Student: The target is dTMP kinase from Pseudomonas putida: MHMPFISIEGIDGSGKSEQVKRLVDHLRALGLSVLQTKEPDGGHLGKEVRAILTHADRNLASAEQLLLVSAARYDHVKNVIRPALENGQWVILRSFR

The starting antibody Fv, numbered sequentially along each chain, is: VH: QVQLVQSGAEVKKPGSSVKVSCKASGYTFTEYLMHWVRQAPGQGLEWIGYILLTFGIIEYNQKFKDKATITADESTNTAYMELSSLRSEDTAVYYCARSEQGLDYWGQGTLVTVSS VL: DIQMTQSPSTLSASVGDRVTITCSASSSIKGLHWYQQKPGKAPKLLIYTVSNLESGVPARFSGSGSGTEFTLTISSLQPDDFATYYCHQLFRLPPTFGQGTKVEVK

The predicted pose of the binder on its target:
């Protein structure tokens, strides 16, 4: 994979956020262009998908939840991550998976 | 005092490979980008790739992705670049260089000559 | 890729002249750098991040610019300044150099 892309997967909490911050700050201190982004909120659909998943009456089947998360991920990759990589930026993704 | 010392000149036949070394001293080797840059005779500068060991990062210019392999050995503070399937147009001086913002320290260069 | 175009490619000048070299980027960048190279020697960093003078570089060298247009200026050319100069961006992948500007004796 020839993309300047790092995904940091993780559990909750300030530990992951601090690790992402250290990496991003280090790359920027070396003069590199860096986009920091996160799942699921990084794209246009992510926030709306989160709202559906958290405020819905919780009647959604597991398959429906998977499809919604997949749509948010597809949107994020297509409309945010891929354009940044094509523009020669590093992309540092915080993933909850 | 930062210093980058490269291996000596090489004369190679087409189709062979060469491995150039760059030994670093005077700074924390793993925390800075180490670049490889080439200059063909009478030509300008061309970026090949870089390595940053702290985060396991290696990036290549697409032009050299199937030509060059960049590695490093943290225990000896030495960066390496291997060029494969050498051709006459690979004849050039190859530099290692460190960057913080710009390329502030350069090795002395390694001439690789590829001829029949 | 971001193309870096220097102007002029060759410049004839005399000691004492004010020399200006320009570098044009095909899209907006931050962190443009300038190098001096003499025959048979490695390049030497002069200016980093547009306008910062590298340690040990004479004060007659200066840099300016932003966006896509950048300038290296030598306020009063000295004999040691006859060399080739390169601009360079490291901000976006892949890092790219200008084609070089040779400053030679008039």
């Amino acid at each position: 994979m020839h993309m300047p892309f790092i995904s940091i997967e993780g559990i909750d909490g300030s530990g992951k956020s601090e690790q992402v911050k250290r990496l991003v700050d280090h790359l920027r201190a070396l003069g590199l262009s860096v986009l920091q982004t996160k799942e699921p909120d990084g794209g246009h659909l992510g926030k709306e998908v989160r709202a559906i998943l958290t405020h819905a009456d919780r009647n959604l089947a597991s398959a429906e939840q998977l499809l919604l998360v997949s749509a948010a991920r597809y949107d994020h990759v297509k409309n945010v991550i891929r354009p940044a990589l094509e523009n020669g930026q590093w992309v540092i993704l915080r993933s909850f998976r | 005092q930062v210093q980058l010392v490269q291996s000596g000149a090489e004369v190679k036949k087409p189709g062979s490979s060469v491995k150039v070394s760059c030994k670093a001293s005077g700074y924390t080797f793993t925390e800075y980008l180490m670049h490889w840059v080439r200059q063909a005779p009478g030509q300008g500068l061309e970026w090949i790739g870089y390595i940053l060991l702290t985060f396991g990062i290696i990036e290549y210019n697409q032009k050299f992705k199937d030509k060059a392999t960049i590695t490093a050995d943290e225990s000896t503070n030495t960066a390496y670049m291997e060029l494969s399937s050498l051709r006459s147009e690979d004849t050039a001086v190859y530099y290692c260089a460190r960057s913080e913002q710009g390329l502030d320290y350069w090795g002395q260069g390694t001439l690789v000559t590829v001829s029949s | 890729d971001i193309q870096m175009t220097q102007s002029p490619s060759t410049l004839s000048a005399s000691v004492g002249d004010r020399v200006t070299i320009t570098c044009s980027a095909s899209s907006s960048i931050k962190g443009l750098h300038w190098y001096q190279q003499k025959p048979g020697k490695a390049p030497k960093l002069l200016i980093y991040t547009v306008s910062n003078l590298e340690s040990g570089v004479p004060a007659r060298f200066s840099g300016s610019g932003s966006g896509t247009e950048f300038t290296l200026t030598i306020s009063s050319l000295q004999p040691d300044d006859f060399a080739t100069y390169y601009c360079h961006q490291l901000f976006r992948l892949p890092p790219t150099f200008g084609q070089g500007t040779k400053v030679e004796v008039k």

All structures and outcomes here come from comparing computed models of the complex, not from measurement.

What does heavy-chain Y32V+E59Q do? Y32 in CDR-H1 grazes target L30, and E59 in CDR-H2 rests against target P4 and W90.

Tutor: The pair is predicted to be severely damaging. No reliable binding pose emerges, and either substitution could be responsible.

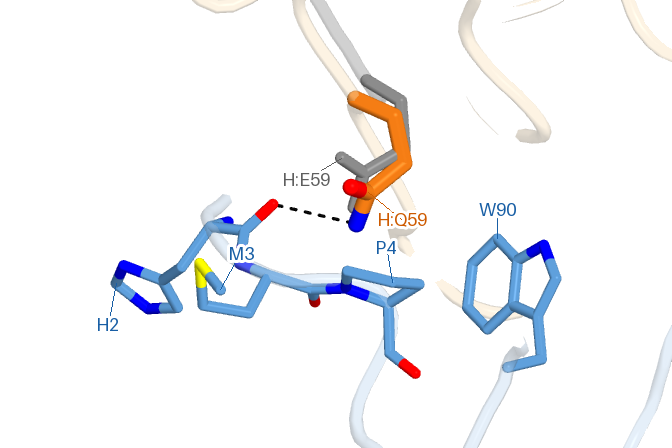
Heavy-chain E59Q near target H2, M3, P4 and W90, with the old side chain gray, the new one orange and target residues blue. Dashes in these pictures mark polar contacts in a single prediction; some don't hold up in repeat predictions, and the text doesn't count them.

Student: And light-chain L90F? This CDR-L3 leucine lies against target L32.

Tutor: It ranks far worse, with no dependable pose. The rigid ring may be too bulky here.

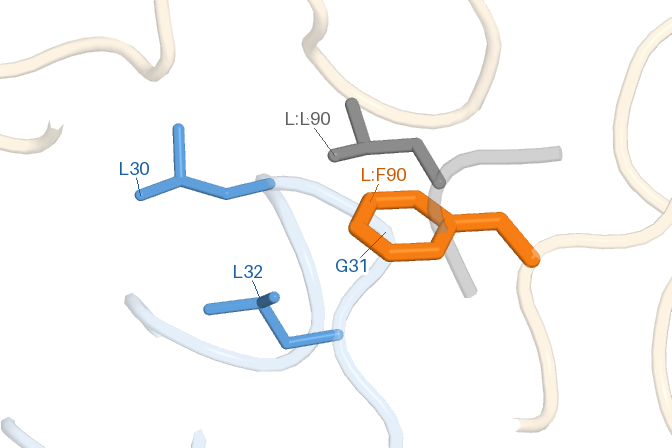
Light-chain L90F beside target L30, G31 and L32.

Student: Heavy-chain L33, in CDR-H1, contacts target L30 and L32. What about L33F?

Tutor: Predicted affinity falls sharply, and the placement becomes uncertain. Phenylalanine is also hydrophobic, so size or shape is the likely problem.

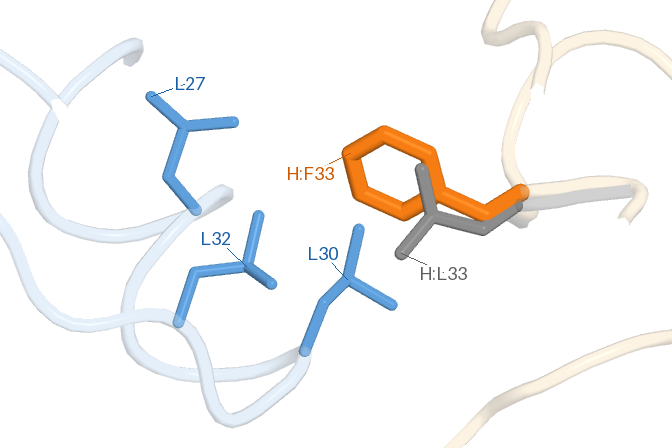
Heavy-chain L33F, overlaid on the baseline pose, with target L27, L30 and L32.

Student: Next is heavy-chain E31K+T54L. E31 in CDR-H1 leans on target H26 and hydrogen-bonds to it through its own backbone; T54 in CDR-H2 has no consistent contact.

Tutor: This mutant ranks better and becomes the baseline. K31 keeps both interactions, and L54 now meets H26 too. The added nonpolar contact or the charge reversal could help, but their effects cannot be separated.

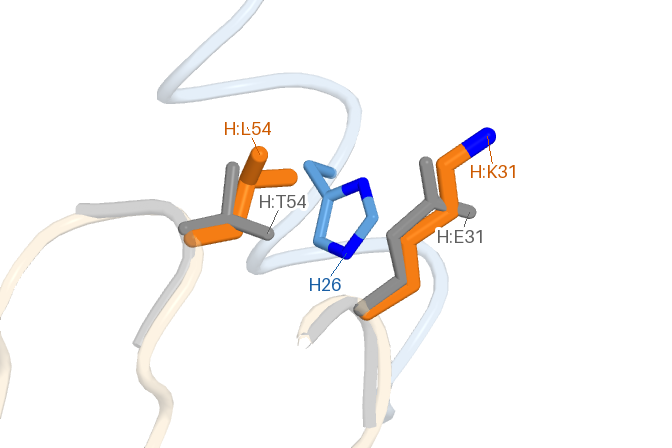
Heavy-chain E31K+T54L around target H26.

Student: What if that leucine against target H26 grows, as in heavy-chain L54W?

Tutor: A much weaker binder is expected. There is no trustworthy pose, perhaps because the large indole cannot fit beside the target helix.

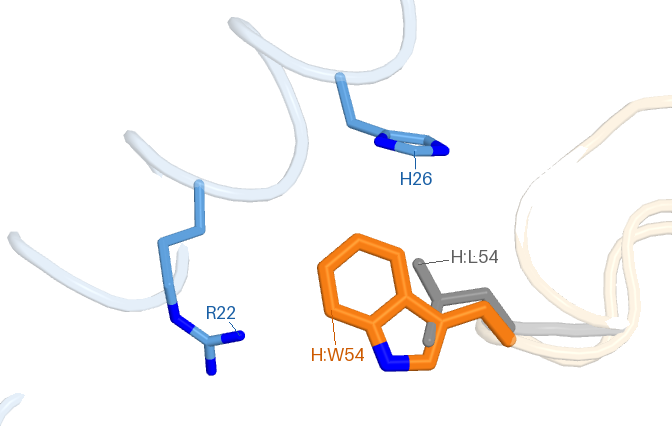
Heavy-chain L54W near target R22 and H26.

Student: How about heavy-chain F55R+E59M? F55 in CDR-H2 sits on target L23 and H26. E59 now hydrogen-bonds to target H2 besides touching P4 and W90.

Tutor: It ranks far worse and has no convincing pose. Replacing a ring with a charge beside L23 could be costly, though this pair alone cannot assign blame.

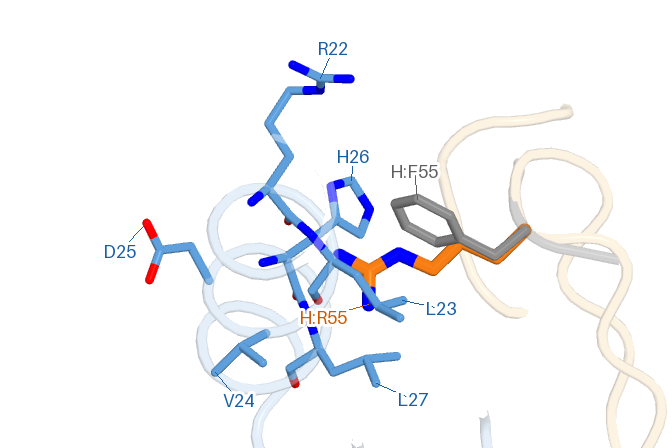
Heavy-chain F55R, overlaid on the baseline pose, with target residues R22 through L27.

Student: And heavy-chain F55Y, at that same contact with target L23 and H26?

Tutor: Predicted affinity rises, so Y55 is carried forward. The ring keeps both partners, while heavy-chain L54 eases away from H26. The hydroxyl may suit this partly polar surface, but the contacts do not clearly explain the gain.

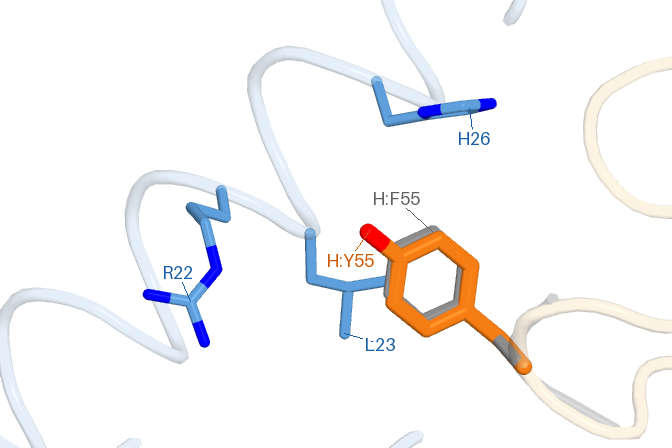
Heavy-chain F55Y with target R22, L23 and H26.

Student: Now heavy-chain Y55S+light-chain F91Y. Y55 covers target L23 and H26; F91 in CDR-L3 contacts target L32 and S33, with a backbone-to-backbone hydrogen bond to S33.

Tutor: Together they are predicted to be highly damaging, leaving the pose unresolved. Serine gives up the ring's broad surface, but the hydroxyl added at light-chain 91 might also matter.

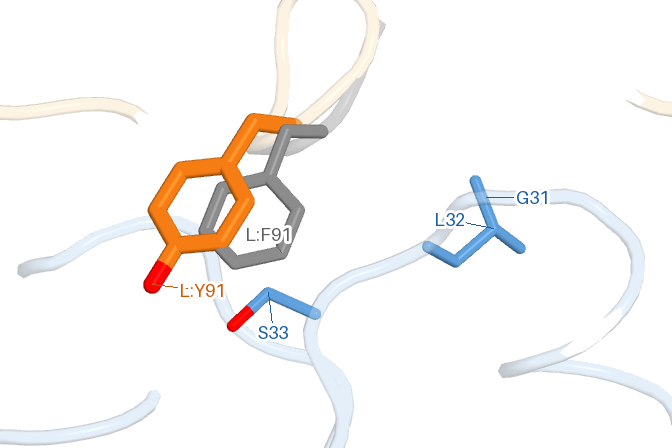
Light-chain F91Y, overlaid on the baseline pose, with target G31, L32 and S33.

Student: What does heavy-chain Y55L alone do at target L23 and H26?

Tutor: It ranks much worse, again without a reliable pose. Hydrophobicity seems insufficient: a flat aromatic ring probably fits this helix face best.

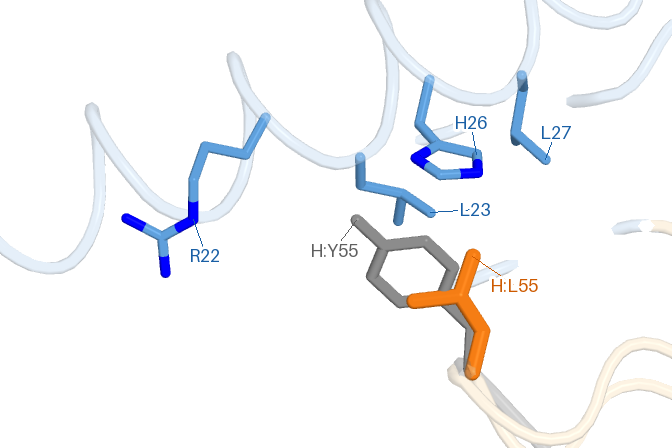
Heavy-chain Y55L, overlaid on the baseline pose, with target R22, L23, H26 and L27.

Student: What about heavy-chain L33I, where leucine meets target L30 and L32?

Tutor: This mutant is expected to be a weaker binder. Isoleucine reaches both leucines, and heavy-chain Y55 even gains a hydrogen bond to target H26. Since phenylalanine also loses here, leucine's particular shape seems to matter.

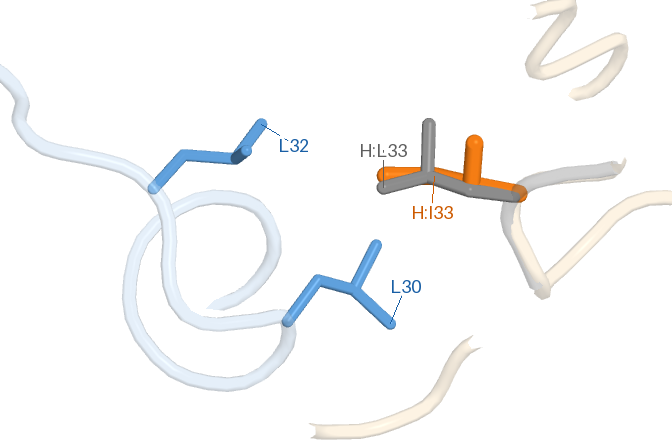
Heavy-chain L33I against target L30 and L32.

Student: Next comes heavy-chain Y32E+light-chain F91W. Y32 brushes target L30, while F91 lies on target L32 and S33 and bonds to the S33 backbone.

Tutor: Predicted affinity falls steeply. Yet both positions keep their contacts. Elsewhere, light-chain L93 loses target W90, light-chain L90 gains target L32, and heavy-chain Y55 hydrogen-bonds to H26. A charge near L30 or a larger ring shifting CDR-L3 could be the cause.

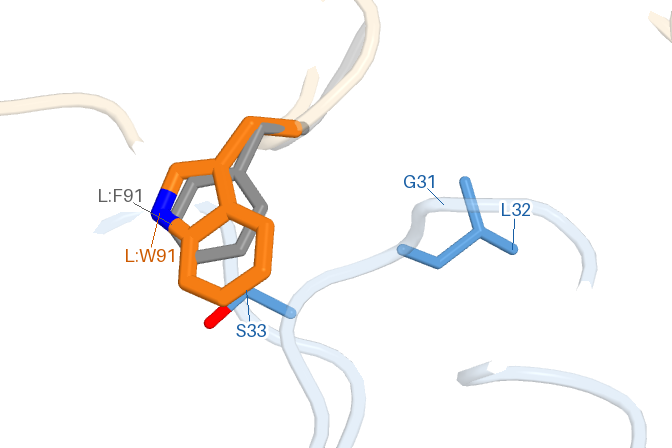
Light-chain F91W with target G31, L32 and S33.

Student: And heavy-chain E59M by itself? The glutamate hydrogen-bonds to target H2 and touches P4 and W90.

Tutor: It is predicted to be advantageous and joins the baseline. Methionine gives up the hydrogen bond but lies along target H2, M3, P4 and W90. A flexible, nonpolar side chain plausibly suits this largely hydrophobic patch. That also points to F55R as the trouble in the earlier pair.

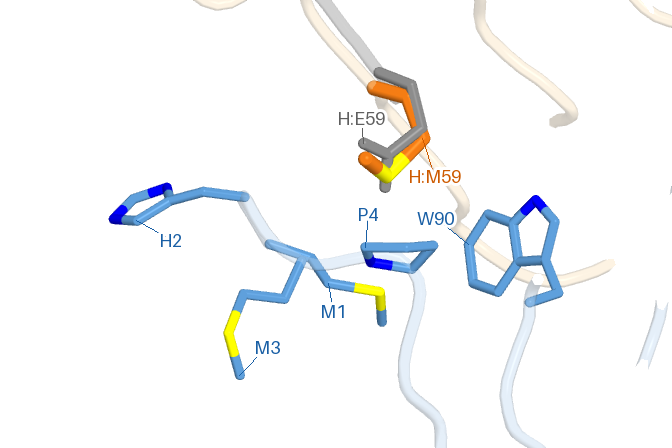
Heavy-chain E59M with target M1, H2, M3, P4 and W90.

Student: Heavy-chain L54 now only skims target H26. What does L54H do?

Tutor: It is predicted to be tolerated, with no real change, so leucine stays. Histidine's contact is equally faint, suggesting a peripheral position. The bond from heavy-chain Y55 to H26 reappears without evident benefit.

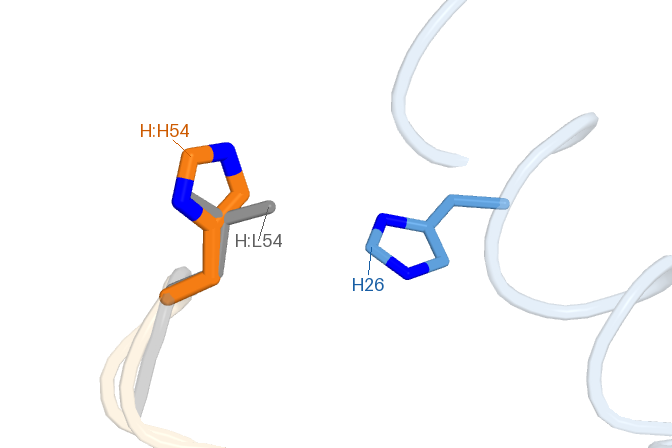
Heavy-chain L54H near target H26.

Student: What about light-chain R92H? This CDR-L3 arginine hydrogen-bonds to target N87 and rests on N87 and G88.

Tutor: It ranks about the same, and arginine is kept. Histidine bonds to the N87 backbone and still touches G88, so hydrogen bonding may matter more than a full positive charge.

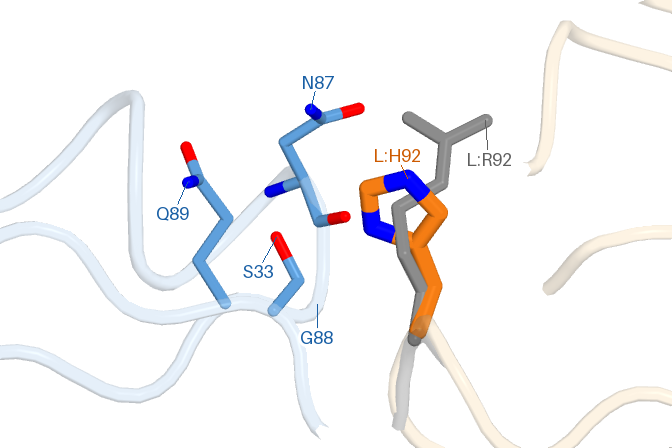
Light-chain R92H with target S33, N87, G88 and Q89.

Student: How does heavy-chain Y50L+L54Y fare? Y50 in CDR-H2 hydrogen-bonds to target W90, and L54 grazes target H26.

Tutor: A far weaker binder is expected. L50 touches W90 without the bond, and Y54 finds no stable partner. Heavy-chain M59 loses target H2 and light-chain L90 loses target G31, although heavy-chain Y55 bonds to H26. The lost W90 bond is a suspect, but the pair cannot settle that.

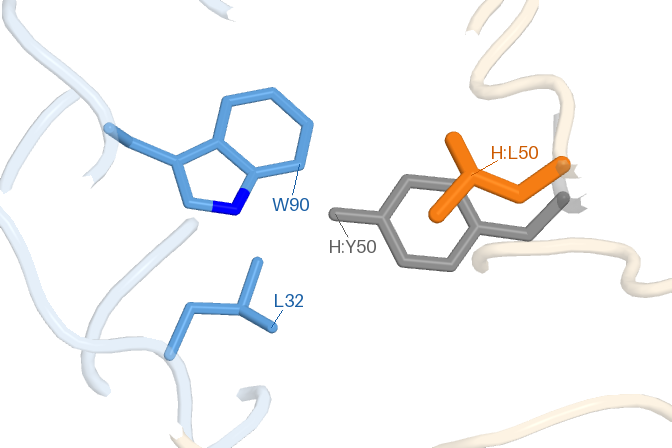
Heavy-chain Y50L near target L32 and W90.

Student: And heavy-chain L54V, at that faint contact with target H26?

Tutor: Predicted affinity is essentially unchanged, and the baseline stands. Valine also just brushes H26, and heavy-chain Y55 again bonds to that histidine. The position seems permissive for modestly sized side chains.

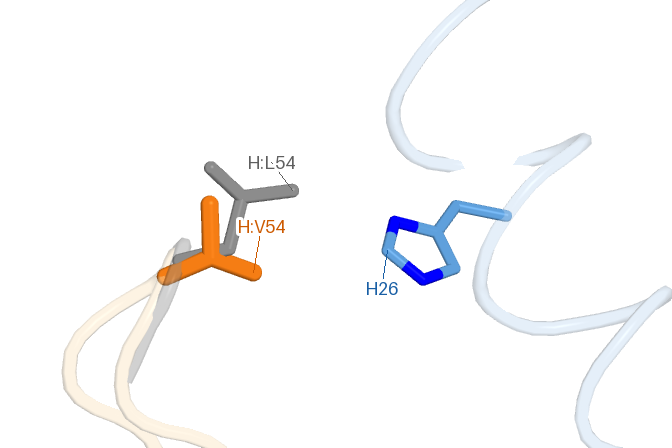
Heavy-chain L54V near target H26.

Student: What about heavy-chain Y50L alone, replacing the tyrosine bonded to target W90?

Tutor: It ranks far worse, enough to account for the loss with Y50L+L54Y. Leucine hardly reaches W90, heavy-chain L52 loses target L30, and light-chain L90 loses target G31. Tyrosine probably both supplies a hydrogen bond and supports neighboring contacts.

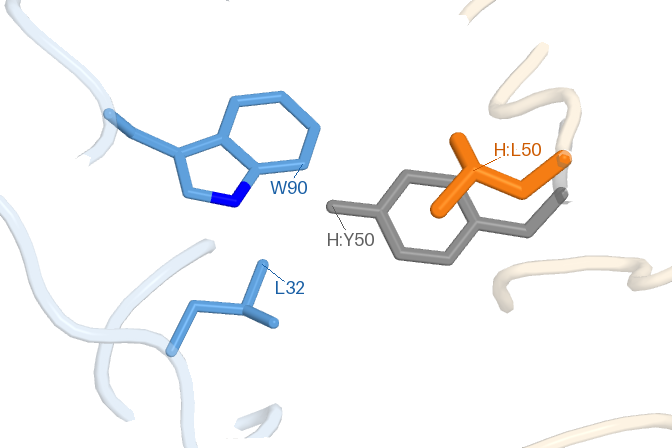
Heavy-chain Y50L with target L32 and W90.

Student: Which design comes out best overall?

Tutor: The one carrying heavy-chain E31K+T54L+F55Y+E59M. It ranks far better than the start, and its interface is predicted with confidence.

Its sequence is: VH: QVQLVQSGAEVKKPGSSVKVSCKASGYTFTKYLMHWVRQAPGQGLEWIGYILLLYGIIMYNQKFKDKATITADESTNTAYMELSSLRSEDTAVYYCARSEQGLDYWGQGTLVTVSS VL: DIQMTQSPSTLSASVGDRVTITCSASSSIKGLHWYQQKPGKAPKLLIYTVSNLESGVPARFSGSGSGTEFTLTISSLQPDDFATYYCHQLFRLPPTFGQGTKVEVK

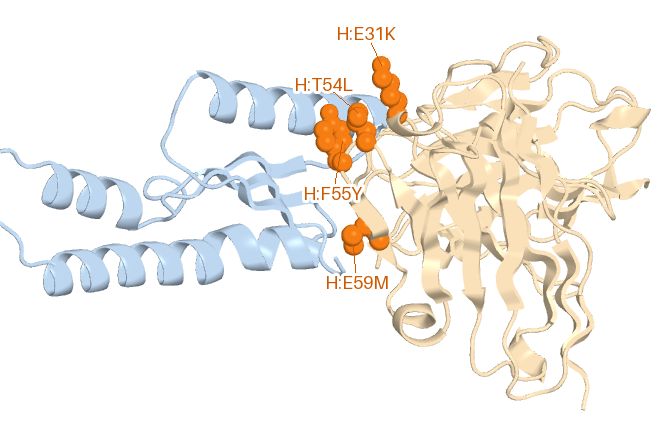
The final complex, with the target pale blue, the binder pale orange and side chains that differ from the start as orange spheres.

Student: So what does this target want from a binder?

Tutor: The predictions favor closely fitted nonpolar side chains supported by hydrogen bonds. On the heavy chain, they favor an aromatic at 55, preferably tyrosine, over target L23 and H26; leucine at 33 against target L30 and L32; tyrosine at 50 bonded to target W90; and methionine at 59 along target H2 to P4 and W90. Heavy-chain K31, L52, I57 and Q101 meet target H26, L30, I6 and W90, and the A29 backbone, respectively, though none is varied alone.

On the light chain, the modelled interface uses leucine at 90 beside target G31, F91 and L93 making backbone bonds to target S33 and G88, and arginine or histidine at 92 bonding to target N87.

Heavy-chain 54 is predicted to accept leucine, valine or histidine, but not tryptophan. The predictions also argue against phenylalanine at light-chain 90, phenylalanine or isoleucine at heavy-chain 33, and losing the ring at heavy-chain 50 or 55. Substitutions at heavy-chain 32 and light-chain 91 appear only in damaging pairs, so their individual effects remain uncertain.